Mutating a nanobody against a bacterial YHS domain

The target is a bacterial YHS domain-containing protein: MKGDENDPDEFSVVENKKIYFCCGSCVSKFDENQAYYIKAIPELQKKFTDAELKKIGVDKVELLEQRFCPIYPERIINPNSKTIEYKGKTIYLWSSSAARRWARDADRYYEEAVNAGILK

The starting nanobody, numbered sequentially along its chain, is: EVQLVESGGGLVQPGGSLRLSCAASGYTYRFMPMGWYRQAPGKGREFVAAIGFFGNTNYADSVKGRFTISRDNSKNTVYLQMNSLRAEDTAVYYCAAFLNPFIKLDYWGQGTQVTVSS

Co-folded model of the target and the binder:
Amino acid sequence: MKGDENDPDEFSVVENKKIYFCCGSCVSKFDENQAYYIKAIPELQKKFTDAELKKIGVDKVELLEQRFCPIYPERIINPNSKTIEYKGKTIYLWSSSAARRWARDADRYYEEAVNAGILK
Amino acid sequence: EVQLVESGGGLVQPGGSLRLSCAASGYTYRFMPMGWYRQAPGKGREFVAAIGFFGNTNYADSVKGRFTISRDNSKNTVYLQMNSLRAEDTAVYYCAAFLNPFIKLDYWGQGTQVTVSS
Repeated sequence: MKGDENDPDEFSVVENKKIYFCCGSCVSKFDENQAYYIKAIPELQKKFTDAELKKIGVDKVELLEQRFCPIYPERIINPNSKTIEYKGKTIYLWSSSAARRWARDADRYYEEAVNAGILK
Repeated sequence: EVQLVESGGGLVQPGGSLRLSCAASGYTYRFMPMGWYRQAPGKGREFVAAIGFFGNTNYADSVKGRFTISRDNSKNTVYLQMNSLRAEDTAVYYCAAFLNPFIKLDYWGQGTQVTVSS
């Protein structure tokens, strides 16, 4: 289940602009972290003026060093994402499902994620 | 800006093979799923195949067993190996990359013509 071909009318409104998503859980994660995702996604940031970005609070966002989920690398994680401890490091994961998969084979996933440049 | 450049199309006889390539540049999010769509004259675009960063694949039923998608992440390039080609595979083939999950933002190549004719 990768590559999103479904196209539900899932959206959020920010500064009178509709932003469409692939699923309802994506809308929820965005709505809980609007300024973070607008800063993290340049294509989304371009939809707003500098004044709108400041009003939303994008100028105050500090992006995490880890940008992507090591299990689902197309998913951009955020500061409220699920975490798991691995050898003294905090690993951010997209979902509880990602955390369960990580826990079953953490050493392998860590090595793959480092090789891919997702983790350090 | 993301750019997708397809190559490898051409004229081939039924039962023949072609290998399409799509090189991506300007990727902000190099972990995007990539794939192929096709469009025959007078028809809409049809999904062909997609592949995730770690190699998970998905195929349209009409091409399963005949087409194989692969990617080389070091080159940001996706490939479509098309075997046992049929006249109904004739179409313009488009490479696509998808920003997921947060916005419906698709990046498309210019397309490459595949013609299967005896």

All structures and effects on binding are computed estimates, untested by experiment.

What does P101G/D106R do in the nanobody's CDR3? Predicted affinity rises, and this variant becomes the parent. Glycine gives up proline's packing against target R75 and W94, while R106 brushes target D4 and E5, where aspartate made no lasting contact. A more flexible loop or a positive charge near those acidic residues could explain the gain.

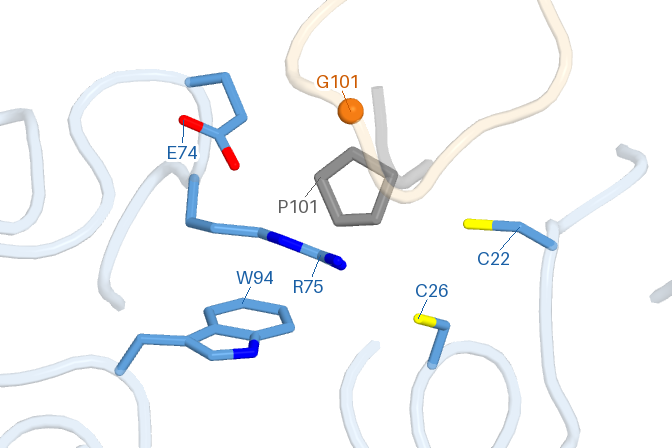
P101G near target C22, E74, R75 and W94, with the old side chain gray, the new one orange and target residues blue. Each close-up shows one of several predicted models, with close polar atoms joined by dashes; the text follows the consensus of the predictions, so the two can differ.

How does I51L/N58F in CDR2 compare with the parent? It ranks far lower and is discarded. In the parent, I51 has no consistent target contact and N58 only grazes target M1 and K2. The variant cannot be placed reliably on the target, and those sparse contacts do not explain why.

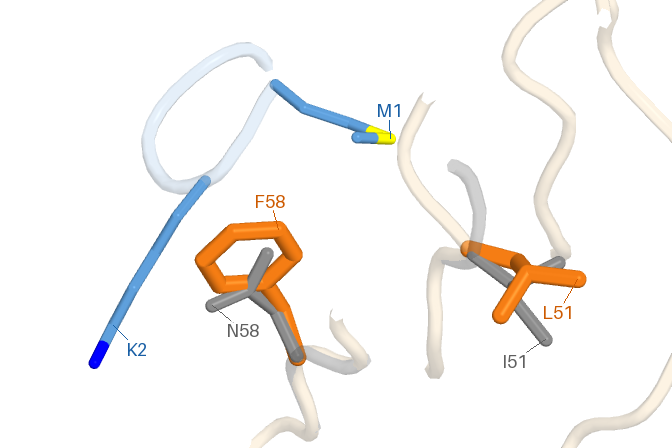
I51L/N58F laid onto the parent's pose, near target M1 and K2.

What follows from F31G/F54Y/R106D, one mutation in each CDR? Predicted affinity is about the same, so the parent stays. The binder shifts as glycine gives up F31's packing against target F68, P73 and I118. In CDR2, Y54 keeps the contact with target P73, adds E112, A116 and I118, and hydrogen bonds to the P70 backbone. D106 makes no lasting contact. Gains and losses may cancel.

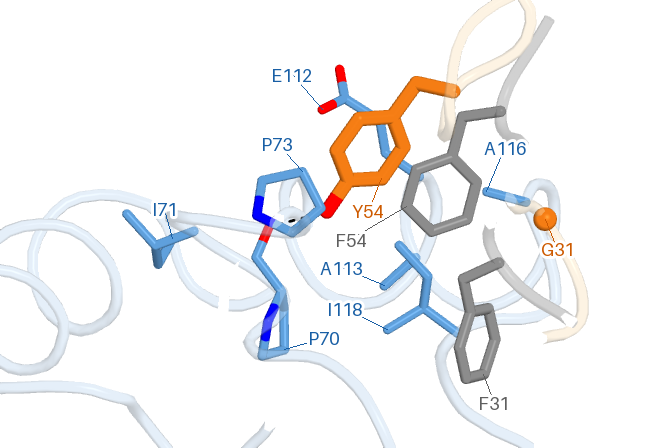
F31G/F54Y near target P70, P73, A116 and I118, with the old binder laid onto the new pose.

Does L105I/R106Y in CDR3 change the ranking? Not appreciably, and the parent is kept. Isoleucine rests against target E43 as leucine did, and tyrosine skims target D4 much as arginine did. Arginine's charge seems to matter little in this parent.

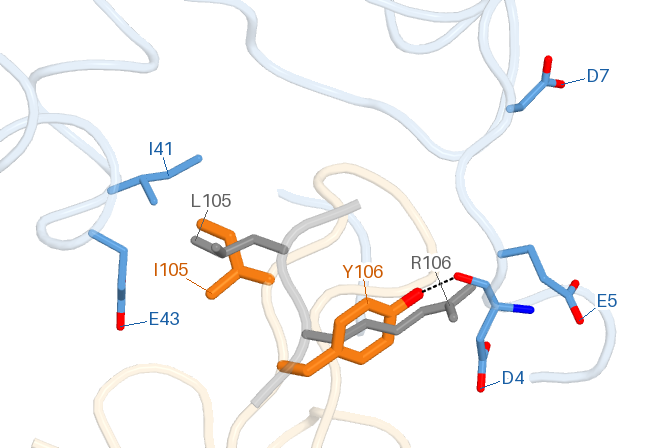
L105I/R106Y near target D4, E5 and E43.

What is the effect of T28K/P33E in CDR1 together with R106N? The predicted effect is negative, and the mutations are dropped. K28 loses threonine's faint contact with target P42, and N106 loses arginine's with D4 and E5. P33 lay against target E74, whereas E33 lies against K2. Putting an acid near E74 may be unfavorable, though the lost hydrogen bond from binder Y29 to target E43 could also contribute.

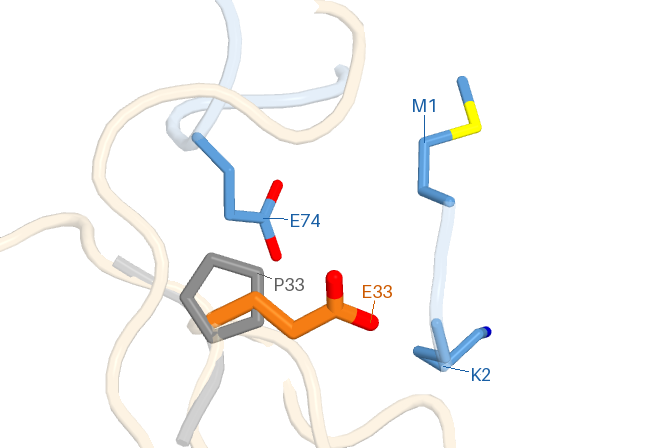
P33E near target M1, K2 and E74.

How does F54N/N58L/G101D fare? Predicted affinity falls sharply, with no reliable binding position, so the parent stands. The mutations remove the ring that lay on target P73, make the peripheral residue 58 hydrophobic, and put an acid where glycine sat beside target C22, E74 and R75. Any of them could be responsible.

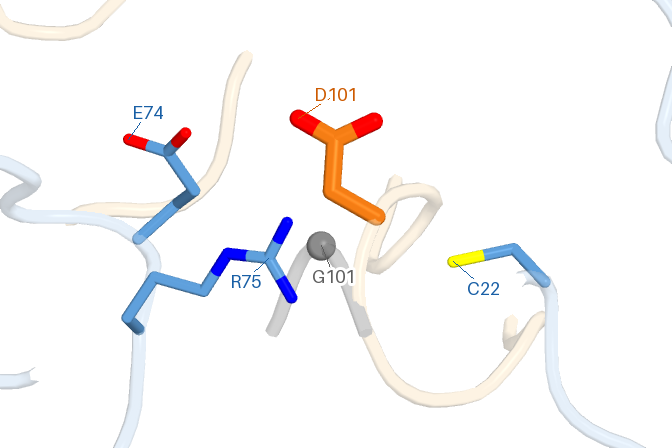
G101D near target C22, E74 and R75.

What happens with F102V/K104L in CDR3? Predicted affinity increases, making this the new parent. F102 contacted target F21, C26, Y37, R75 and W94, and the smaller valine sits against C26, F30, Y37 and W94. L104 trades lysine's contacts along target Y20 to C22 for D4 and E5. Backbone hydrogen bonds to target C22 and Y20 disappear, but binder N100 now hydrogen bonds to target R75, and G101 pairs its backbone with that of I76. The pair of mutations appears to let the loop settle differently against the target.

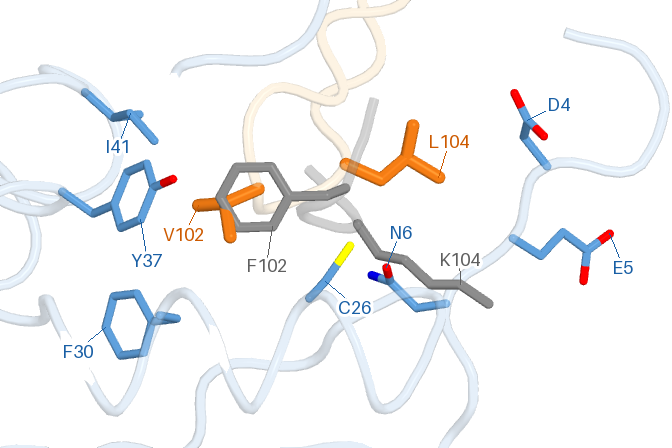
F102V/K104L near target D4, E5, C26, F30 and Y37.

Where does M32F/G35L in CDR1, combined with F54Y, rank? It ranks higher and becomes the parent. F32 grazes target E74, where methionine made no lasting contact, and L35 loses glycine's faint touch on M1. Y54 stays on target P73 and uses its hydroxyl to bond to the P70 backbone, while binder F31 gains a backbone hydrogen bond with E74. These bonds may explain the gain, but tyrosine cannot take sole credit, having also appeared in a step with no net change.

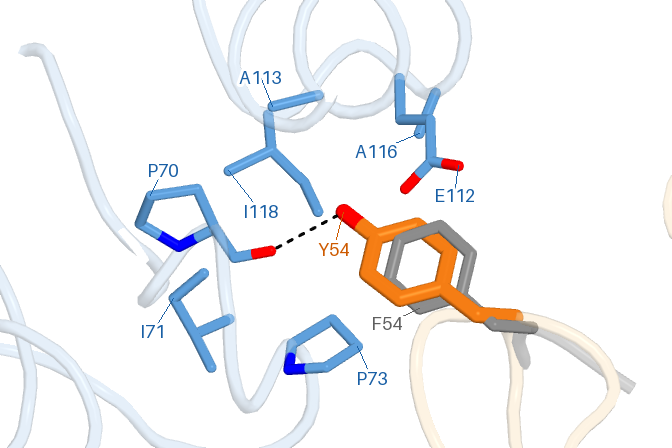
F54Y near target P70, P73, A116 and I118.

What comes of F32Y/I103V? Predicted affinity decreases, and the parent is retained. Y32 loses the light contact with target E74. In CDR3, I103 lay against target F21, I41 and L44, and the shorter valine no longer reaches I41. Poorer filling of this hydrophobic patch is a plausible cause.

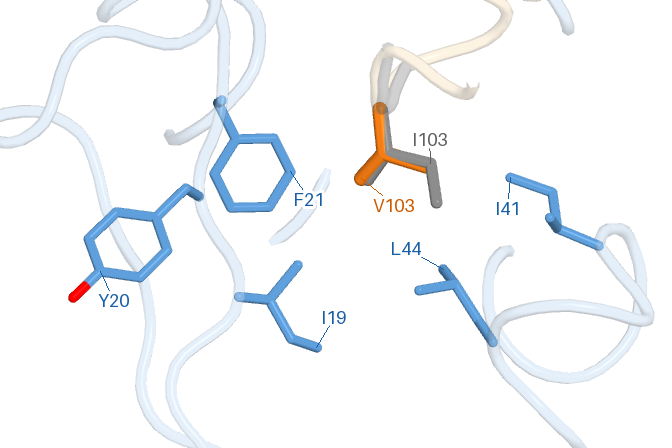
I103V near target F21, I41 and L44.

How does F32I/L104I compare? It is inferior by the score and is set aside. I32 loses the touch on target E74, and residue 104 moves from target D4 and E5 to E5 and N6. Binder F31 also leaves target F68 and P73, and R30 loses its hydrogen bond to the A116 backbone. The ring at 32 may help position its CDR1 neighbors.

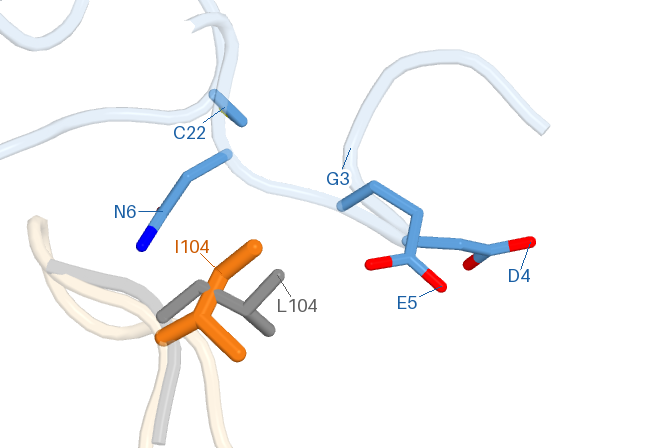
L104I near target D4, E5 and N6.

What does V102L/Y107F do in CDR3? The predicted effect is strongly negative, so the parent stays. Leucine keeps valine's partners and adds target F21 and I41. F107 lies against target E43 but lacks the hydroxyl that hydrogen bonded to it. Losing that bond, or crowding the pocket around 102, may outweigh the extra packing.

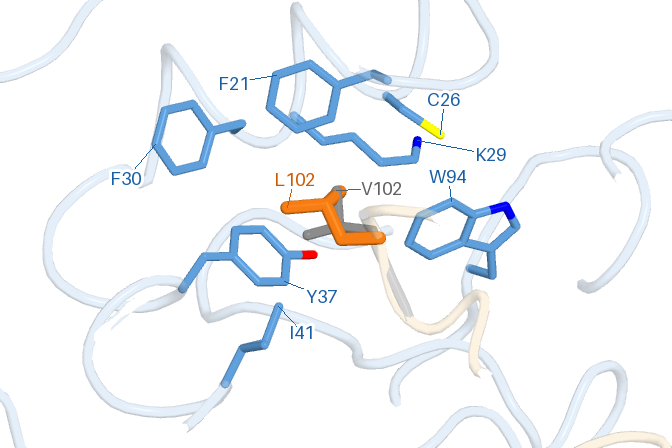
V102L among target F21, C26, F30, Y37, I41 and W94.

What results from G101P/R106K? Predicted affinity drops steeply, and the variant is rejected. Lysine preserves the hydrogen bond that R106 makes to the target D4 backbone in this parent, and forms a salt bridge with E5. Proline has no backbone NH and restricts the loop's shape. The backbone bond from 101 to target I76 disappears, as do those from binder N100 to R75 and F31 to E74, making proline the likelier cause.

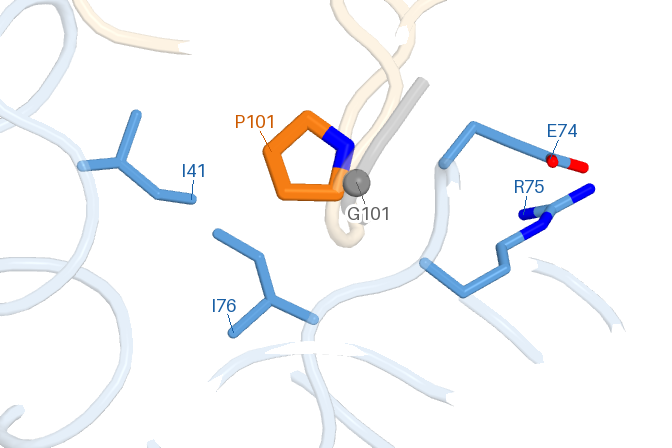
G101P near target E74, R75 and I76.

How does R30W/N100A, in CDR1 and CDR3, turn out? It ranks much lower and is not kept. Tryptophan loses arginine's hydrogen bond to the target A116 backbone and finds no stable partner. Alanine retains the backbone bond to target R75 but cannot make asparagine's side-chain bond. Binder G101 switches its pairing from target I76 to E74, and V102 leaves W94, suggesting that N100 helps hold the loop in place.

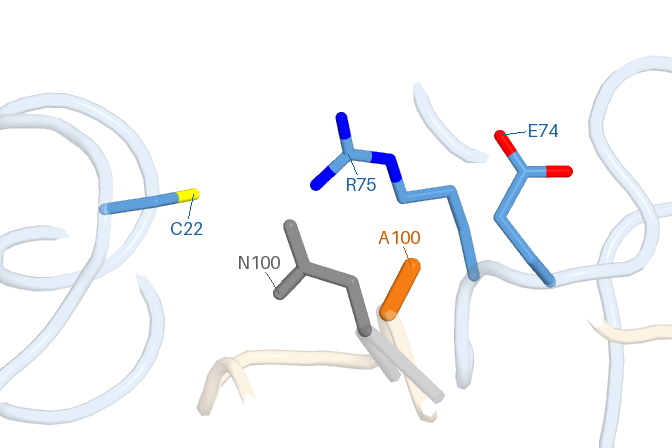
N100A near target C22, E74 and R75.

What is the outcome of I103R/R106K? Predicted affinity falls heavily, and the parent remains. No dependable complex emerges, so the new contacts are unknown. Lysine keeps the positive charge near target D4 and E5, whereas R103 brings a charge to a position that faced hydrophobic F21, I41 and L44. The latter seems the more disruptive mutation.

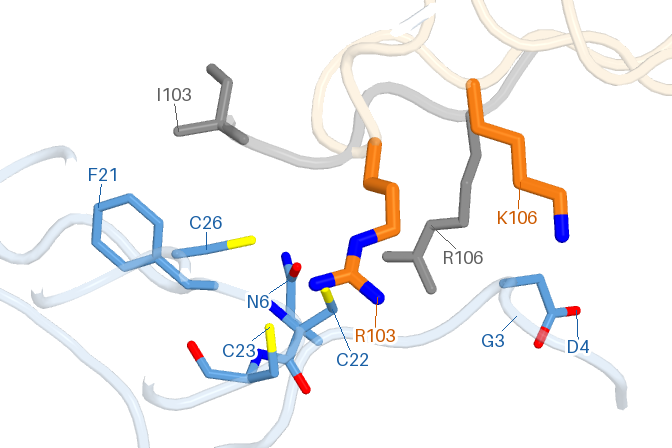
I103R/R106K laid onto the parent's pose, near target D4, N6, F21 and C22.

Where does F31R/V102F stand against the parent? It is far inferior by the score, lacks a reliable binding position and is discarded. Arginine replaces the ring that lay on target F68, P73 and I118, and phenylalanine adds bulk beside C26, F30, Y37 and W94. Earlier designs accommodated F102, so the charge at 31 or a poor fit with the rearranged loop may be responsible.

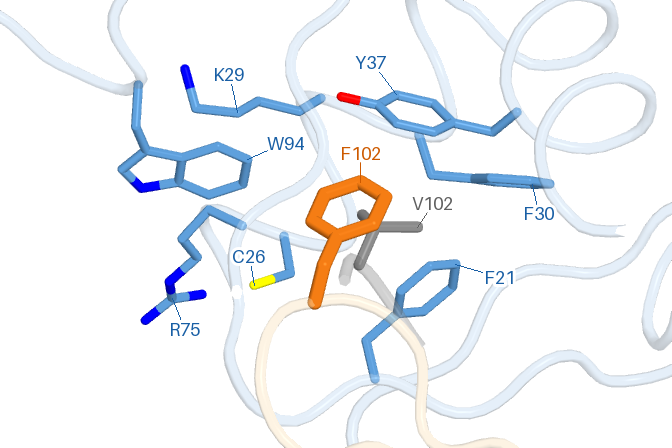
V102F near target C26, F30, Y37 and W94.

What do F53M in CDR2 and V102I do together? Predicted affinity decreases, leaving the parent in place. Methionine keeps the contact with target P73 but loses A116, while isoleucine exchanges target F30 for F21. Binder R30 and F31 also lose their hydrogen bonds to target A116 and E74. The ring at 53 may support CDR1, although its effect cannot be separated from that of I102.

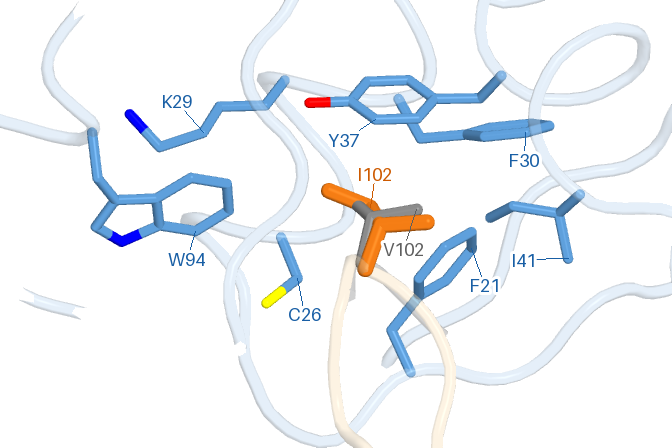
V102I near target F21, C26, F30, Y37 and W94.

How does R30L/N100R fare? It ranks far lower and is not carried forward. Leucine loses the hydrogen bond to target A116. R100 keeps the backbone bond to target R75 and forms salt bridges with D4 and E74, but brings its positive charge close to R75. Binder V102 again leaves target W94. Both variants that replace R30 and N100 do poorly, so which residue matters more is unresolved.

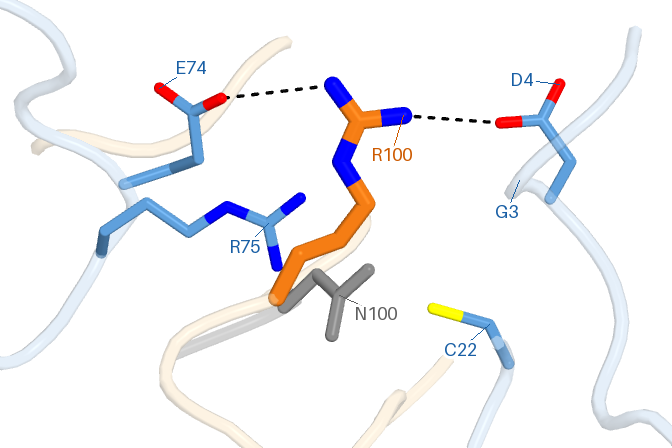
N100R near target D4, E74 and R75.

The best design overall comes from step 8. It carries M32F/G35L/F54Y/P101G/F102V/K104L/D106R and ranks far higher than the start: EVQLVESGGGLVQPGGSLRLSCAASGYTYRFFPMLWYRQAPGKGREFVAAIGFYGNTNYADSVKGRFTISRDNSKNTVYLQMNSLRAEDTAVYYCAAFLNGVILLRYWGQGTQVTVSS

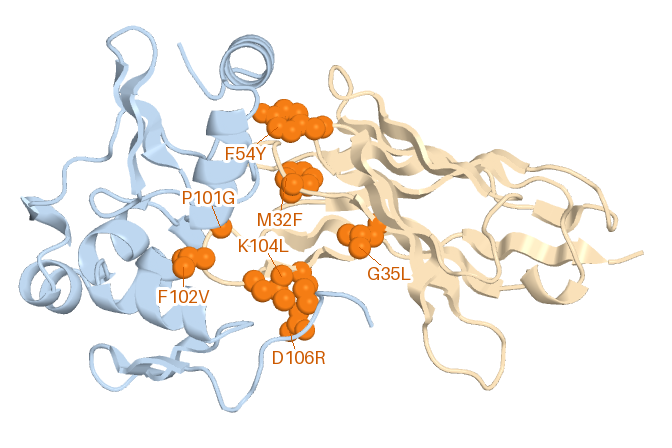
The final complex, with the target pale blue, the binder pale orange and side chains that differ from the start as orange spheres.

The predictions favor a binder whose CDR3 combines close hydrophobic fit with hydrogen bonds. They favor compact valine at 102 against target C26, F30, Y37 and W94, and isoleucine at 103 against F21, I41 and L44. Just before these, small polar N100 and flexible G101 bond to target R75 and I76. L104 and R106 lie along target D4 and E5, and the hydroxyl of Y107 reaches E43.

In CDR1 and CDR2, the predictions favor aromatic rings at 31, 53 and 54 around target P73, with tyrosine at 54 reaching the P70 backbone. They also favor phenylalanine at 32, and arginine at 30 to bond to target A116.

In this arrangement, the mutations to avoid are proline at 101, larger residues at 102, a shorter or charged residue at 103, arginine at 31, and replacements that remove the side-chain hydrogen bonds of R30, N100 or Y107. Each was tried alongside other mutations, so these individual preferences remain inferences.